# Substitutions in an antibody Fv modelled against a rhodanese domain-containing protein

A glutamate on a helix of the target, a rhodanese domain-containing protein, lay within reach of both antibody chains. Around it was an acidic surface interspersed with leucines and tyrosines.

Target sequence: MKKSKFLLLIGLGVSMSLSTSLAYAEEAEAYRETKLGLYLSAEEAYELIQEDDSAVLIDVRDPIEIKFTGFAEPTDIHVPWVLADREQFDDKSETWPSKKNTGFESQVKAEIEALDVDQNDPIIVMCRSGATRSAPAVDVITDMGYSEVYSVTDGFEGSKLEDGDSGGVRAKDGWRNSGLPWSYKINPDVVWKPEN

Starting Fv: VH: QVQLVQSGAEVKKPGASVKVSCKAFGYTFTSGIMHWVRQAPGQGLEWVGWIFPSVGKTRYAQKFQGRVTMTRDTSISTAYMELSRLRSDDTAVYYCARRTDDSRDLYLGYWGQGTMVTVSS VL: DIQMTQSPSSVSASVGDRVTIACQASQSIKDDLNWYQQRPGKAPQLLIYKASSLHSGVPSRFSGSGSGTDFTLTINSLQPEDFATYYCQQYKGYPRTFGGGTKLEIK

The two are predicted to dock like this:
Amino acid sequence: MKKSKFLLLIGLGVSMSLSTSLAYAEEAEAYRETKLGLYLSAEEAYELIQEDDSAVLIDVRDPIEIKFTGFAEPTDIHVPWVLADREQFDDKSETWPSKKNTGFESQVKAEIEALDVDQNDPIIVMCRSGATRSAPAVDVITDMGYSEVYSVTDGFEGSKLEDGDSGGVRAKDGWRNSGLPWSYKINPDVVWKPEN
Amino acid sequence: QVQLVQSGAEVKKPGASVKVSCKAFGYTFTSGIMHWVRQAPGQGLEWVGWIFPSVGKTRYAQKFQGRVTMTRDTSISTAYMELSRLRSDDTAVYYCARRTDDSRDLYLGYWGQGTMVTVSS
Amino acid sequence: DIQMTQSPSSVSASVGDRVTIACQASQSIKDDLNWYQQRPGKAPQLLIYKASSLHSGVPSRFSGSGSGTDFTLTINSLQPEDFATYYCQQYKGYPRTFGGGTKLEIK
């Protein structure tokens, strides 16, 4: 018998409503935990980037997310963890399912090595919301021998609003909603190019 | 509420060392950088360095390199700054500081109360 | 290191006066500049971030302006609680550096 608990959110966590925070942070711990157990909010990640010039920021979102939602300005590497599979339909979610980027490991390794990242340099991995994609990506990078790899717990877009006119919209926490440097402009030297 | 509580005033002789503590409350100690800033009597603010408590990484101002050591004890959410081979011009109030929780830009919004270190023969 | 130069080092003024404090960076820092107020015996407190944005709870008589290398803190209609020392700080580059301070004294 296995009980799942998230003790996740550094910098957010004053919630005393453990049972109700389940709607928000409770999932199987395997999805959100990483081997190193190192986590940052987007604001904490930005602080580290500004204070340590060896820090590297990796965006693991689908390129289409970047196009329509924005790109964090200090992003050094972009390699998607998964991609929208437009040739399939998921009846449960009523949208395209994701498919694994099978080249993720080799692609991210090549990008890290191209920047001469030392094994003890901070590597910070960010996805949409921090819920599912950044943690497994962190573990892949950790298995390459990097010792300081962080998962960004609130991602680029952050959490969904619970109610109001924009219920279900991601407008709470995260890189963009925290007012950190971002824009709709992409850096062509950084963005992912699938043909290599 | 974020609060930083520092150890009490110290009087030292030249050549000695001092270790100042800063206990953090109200946030996750290991995920935030802790800065140390000093102020000599009647003088301005001078950055000494920082520690990132998660892994113990530090950065020091060049002026202090070789004389300052910043450490932490994550089990009690406490940062330390040790300054060795003290000189009279090390007499200052030493502050620990960190960014605010709701900062959109990086600034030091939470400060400890300060620890006066007096170096006199 | 990015040098921050404040002027004047001190200024005497009366309640109700307008005071302007200058801060100059040795190289462009865009708008990555903070202003702090420090009262005697107390830790510094943030007034202005990002060169011109007022921190929550700071009275509107305080304003910041400038970008690049030249920055100004202005206090309109001084109040008794405004007599303190003011510091600029850049956060564009490593290490973070402070100006030398401007002491504002009651005349």

All structures and effects were computed by a predictive model, not measured. Numbering is sequential along each chain and follows no antibody scheme.

At the start, that glutamate, target E51, lay against heavy-chain I33 and W50 and formed a salt bridge with light-chain R96. Each step made one substitution in the reference, meaning the best design up to that point.

Step 1. Per the model, heavy-chain W50R probably impaired recognition of the target. The CDR-H2 tryptophan had rested against target E51, and the variant could not be placed reliably. Although arginine complements a glutamate in charge, it apparently could not replace the broad, rigid indole. The starting design remained the reference.

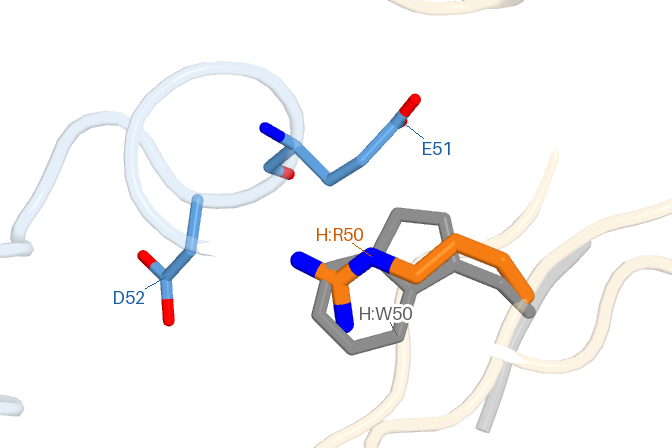
Heavy-chain W50R laid onto the earlier pose near target E51 and D52, with the old side chain gray, the new one orange and target residues blue. Only one of the repeated predictions is pictured each time, with dashes for its possible hydrogen bonds; some don't hold up in repeat predictions, and the text doesn't count them.

Step 2. When heavy-chain V55Y was introduced, the prediction was looser binding. The valine, also in CDR-H2, had touched target E148, whereas the tyrosine variant yielded no dependable complex. The larger ring may have crowded this edge of the site. Valine was retained.

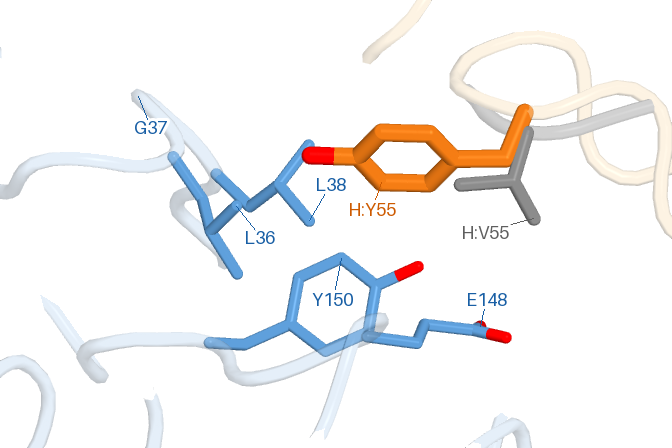
Heavy-chain V55Y laid onto the earlier pose, with target L36, G37, L38, E148 and Y150.

Step 3. As a result of heavy-chain S103D, much predicted affinity was lost. The CDR-H3 serine had only grazed target E43 and S178. The variant's binding mode was uncertain, but repulsion between the new carboxylate and target E43 was a plausible cause. The substitution was dropped.

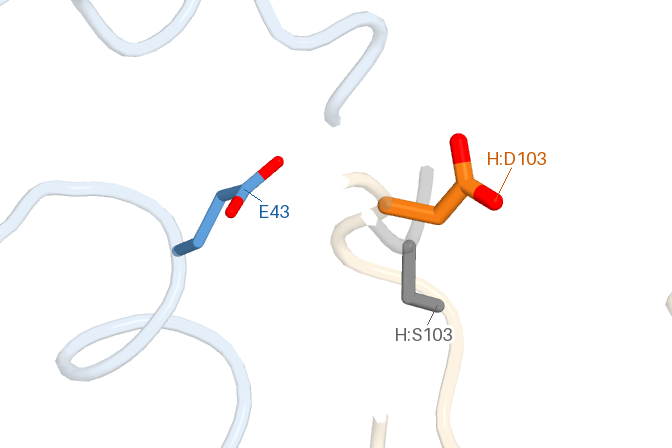
Heavy-chain S103D laid onto the earlier pose, with target E43.

Step 4. The heavy-chain S103L variant was expected to bind more tightly than the reference. Where serine had made little contact, leucine packed against target E43 and L180, and elsewhere light-chain Y94 gained a hydrogen bond to target E51. The leucine probably buried nonpolar surface without bringing negative charge to the glutamate. This variant became the reference.

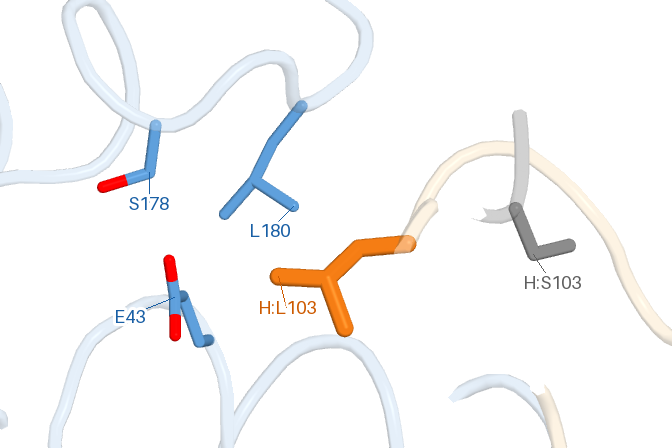
Heavy-chain S103L, with the old binder laid onto the new pose beside target E43, S178 and L180.

Step 5. After light-chain Y94N, the modelled Fv likely bound more tightly. The CDR-L3 tyrosine had directed its packing and hydrogen bonds at target E51. Asparagine still touched that residue, but also hydrogen-bonded to the backbone of target Q50 and engaged target D53 through packing and a hydrogen bond. Reaching the aspartate may have accounted for the gain. The substitution was carried forward.

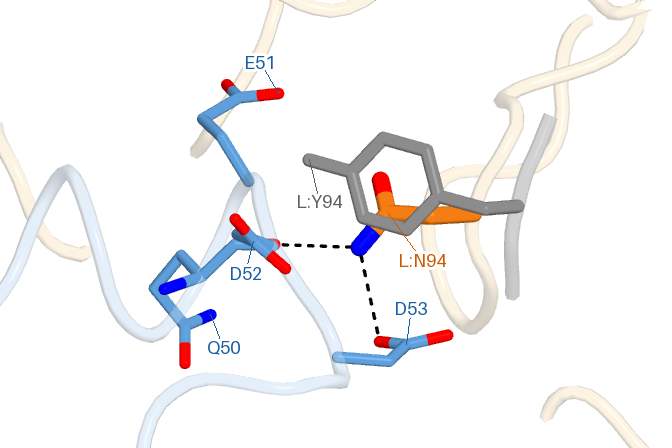
Light-chain Y94N, with target Q50, E51, D52 and D53.

Step 6. Against the target, the heavy-chain I33K variant was predicted to perform far worse than the reference. In CDR-H1, isoleucine had lain against target E47 and E51, with its backbone hydrogen-bonded to the former. No trustworthy arrangement emerged for lysine. Glutamates offer methylene groups as well as charge, so this position probably depended on close nonpolar packing. Isoleucine stayed.

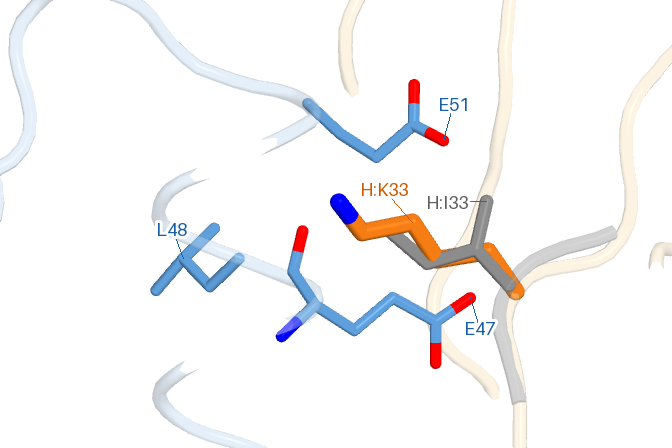
Heavy-chain I33K laid onto the earlier pose, with target E47, L48 and E51.

Step 7. Per the model, light-chain N94T probably left recognition intact. Threonine preserved the packing with target E51 and D53 and hydrogen-bonded to the latter through both side chain and backbone. The bond to the target Q50 backbone disappeared, as did one between heavy-chain H35 and target E51. Either small polar residue seemed able to serve the aspartate, and the reference kept asparagine.

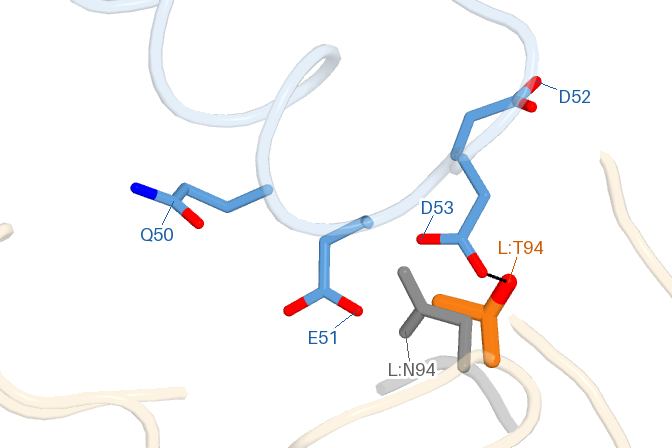
Light-chain N94T, with target Q50, E51, D52 and D53.

Step 8. When heavy-chain W50H was introduced, computed binding was much looser. In this reference the tryptophan both covered target E51 and hydrogen-bonded to its backbone. The histidine variant had no well-defined placement, and its smaller ring presumably could not span both interactions. It was not carried forward.

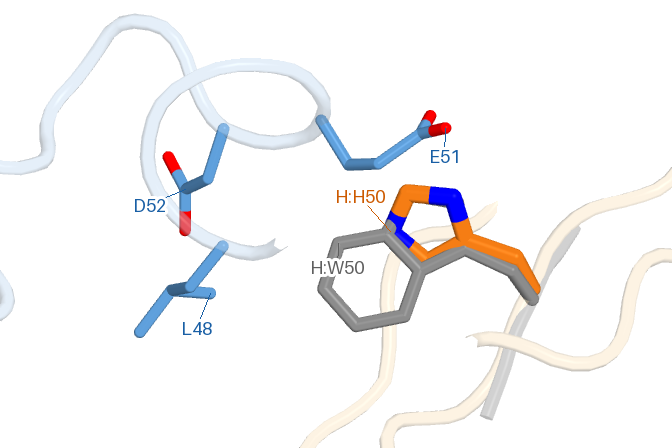
Heavy-chain W50H laid onto the earlier pose, with target L48, E51 and D52.

Step 9. As a result of heavy-chain W50R, now made in the updated reference, predicted affinity fell steeply. The substitution removed the indole that had packed against and hydrogen-bonded to target E51, and again no reliable complex emerged. Together with step 8, this suggested that neither positive charge nor a small aromatic ring could stand in for tryptophan. The reference was unchanged.

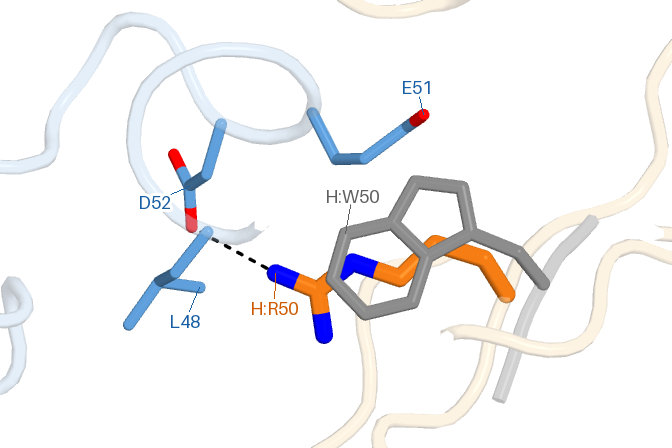
Heavy-chain W50R, with target L48, E51 and D52.

Step 10. The heavy-chain R104E variant was expected to bind far more weakly than the reference. The CDR-H3 arginine had merely brushed target G179, and the variant's placement was uncertain, so direct contacts did not explain the size of the effect. Charge reversal near an acidic surface, or a change in loop shape, may have contributed. Arginine was retained.

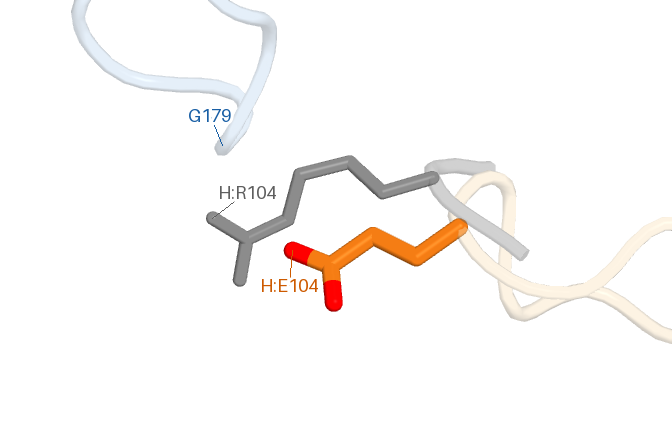
Heavy-chain R104E, with target G179.

Step 11. After heavy-chain G32R, the modelled Fv likely bound much more tightly. The CDR-H1 glycine had scarcely reached target E47, whereas arginine lay along it and formed a salt bridge. Heavy-chain F52 also gained contact with target E47, while heavy-chain R99 shifted its packing from that residue to target E51 and added a salt bridge there. The benefit probably reflected fuller pairing of both glutamates. This variant became the reference.

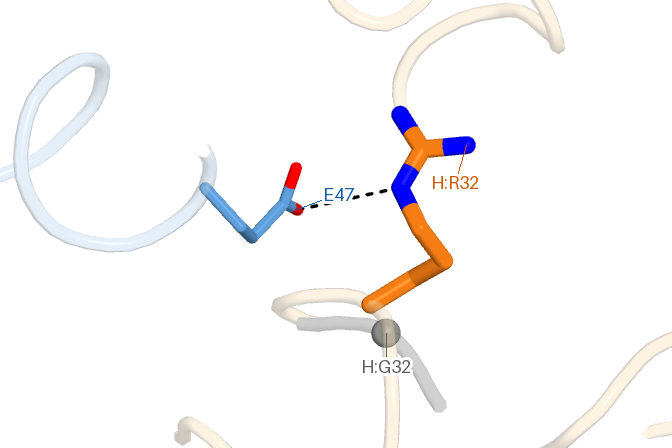
Heavy-chain G32R, with target E47.

Step 12. Against the target, the heavy-chain S31D variant was predicted to perform worse than the reference. This CDR-H1 serine had made only marginal contact with target E44 and E47. Aspartate brought a negative charge close to target E43 and E44, which probably repelled it. Packing was also lost between heavy-chain R32 and target E47, and between heavy-chain V55 and target Y150. Serine stayed.

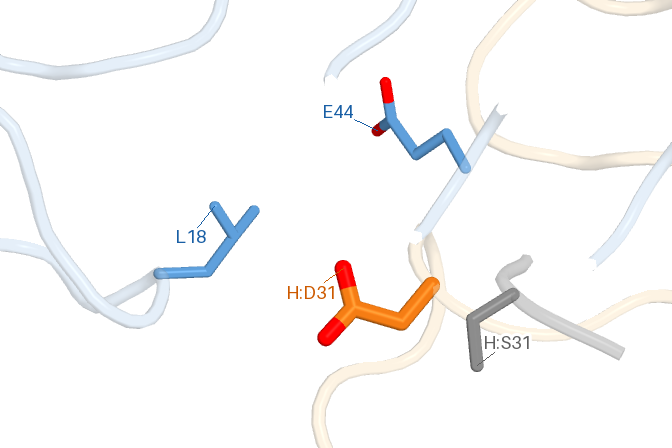
Heavy-chain S31D, with target L18 and E44.

Step 13. Per the model, light-chain N94K probably left recognition as it was. Lysine still packed against target E51 and D53, replaced the hydrogen bonds to the aspartate with a salt bridge, and bonded to the target backbone at Q50, where this reference had used E51. Light-chain R96 lost its own bond to the target Q50 backbone. These exchanges appeared to cancel, and asparagine was kept.

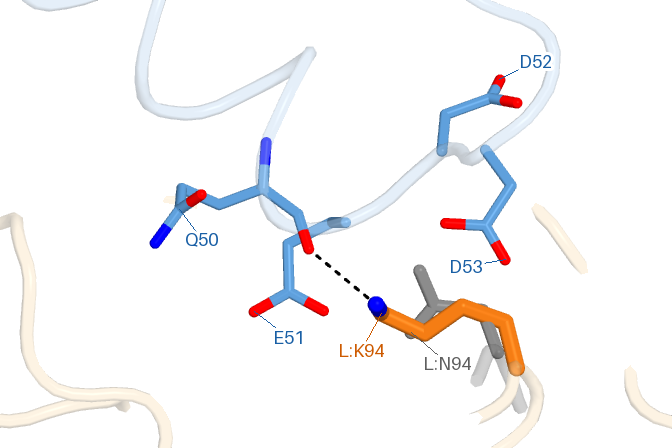
Light-chain N94K, with target Q50, E51, D52 and D53.

Step 14. When heavy-chain K57R was introduced, predicted binding held steady. Either residue at this CDR-H2 position formed salt bridges with target D52 and E148. Arginine traded packing against target L48 and E148 for contact with target P122 and a hydrogen bond to the target N120 backbone, while heavy-chain W50 gained contact with target D52. The conserved charge pairing seemed to matter more than the exact packing. Lysine was retained.

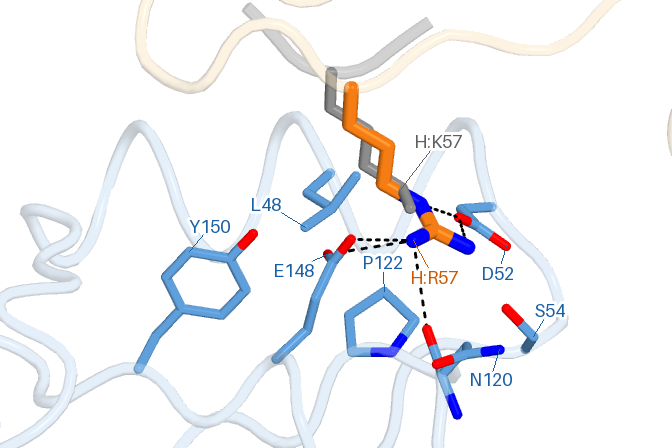
Heavy-chain K57R, with target L48, D52, N120, P122 and E148 among the residues drawn.

The best design of the series was that of step 11, which carried heavy-chain G32R and S103L and light-chain Y94N. Its interface was modelled with confidence, and its predicted binding was far better than that of the start.

Final Fv: VH: QVQLVQSGAEVKKPGASVKVSCKAFGYTFTSRIMHWVRQAPGQGLEWVGWIFPSVGKTRYAQKFQGRVTMTRDTSISTAYMELSRLRSDDTAVYYCARRTDDLRDLYLGYWGQGTMVTVSS VL: DIQMTQSPSSVSASVGDRVTIACQASQSIKDDLNWYQQRPGKAPQLLIYKASSLHSGVPSRFSGSGSGTDFTLTINSLQPEDFATYYCQQYKGNPRTFGGGTKLEIK

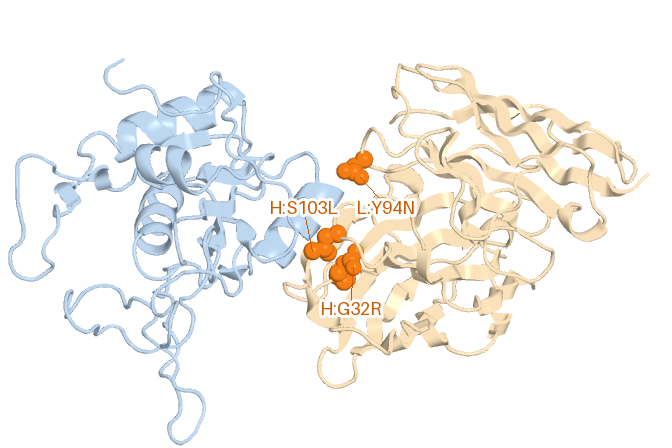
The whole final complex, with the target pale blue, the binder pale orange and side chains that differ from the start as orange spheres.

The predictions favored a binder that met target E47 and E51 with both charge and close packing. Heavy-chain R32 and R99 and light-chain R96 supplied the salt bridges, and heavy-chain I33, W50 and F52 supplied aliphatic and aromatic surface. Around this core, the model favored a nonpolar side chain at heavy-chain 103, against target E43, Y46 and L180. It accepted lysine or arginine at heavy-chain 57, facing target D52 and E148, and asparagine, threonine or lysine at light-chain 94 as a polar partner for target D53. It disfavored acidic residues at heavy-chain 31, 103 and 104, a bulky tyrosine at heavy-chain 55 and the smaller histidine ring at heavy-chain 50. Despite the acidity of the site, it also disfavored positive charge wherever that replaced the packing of heavy-chain I33 or W50.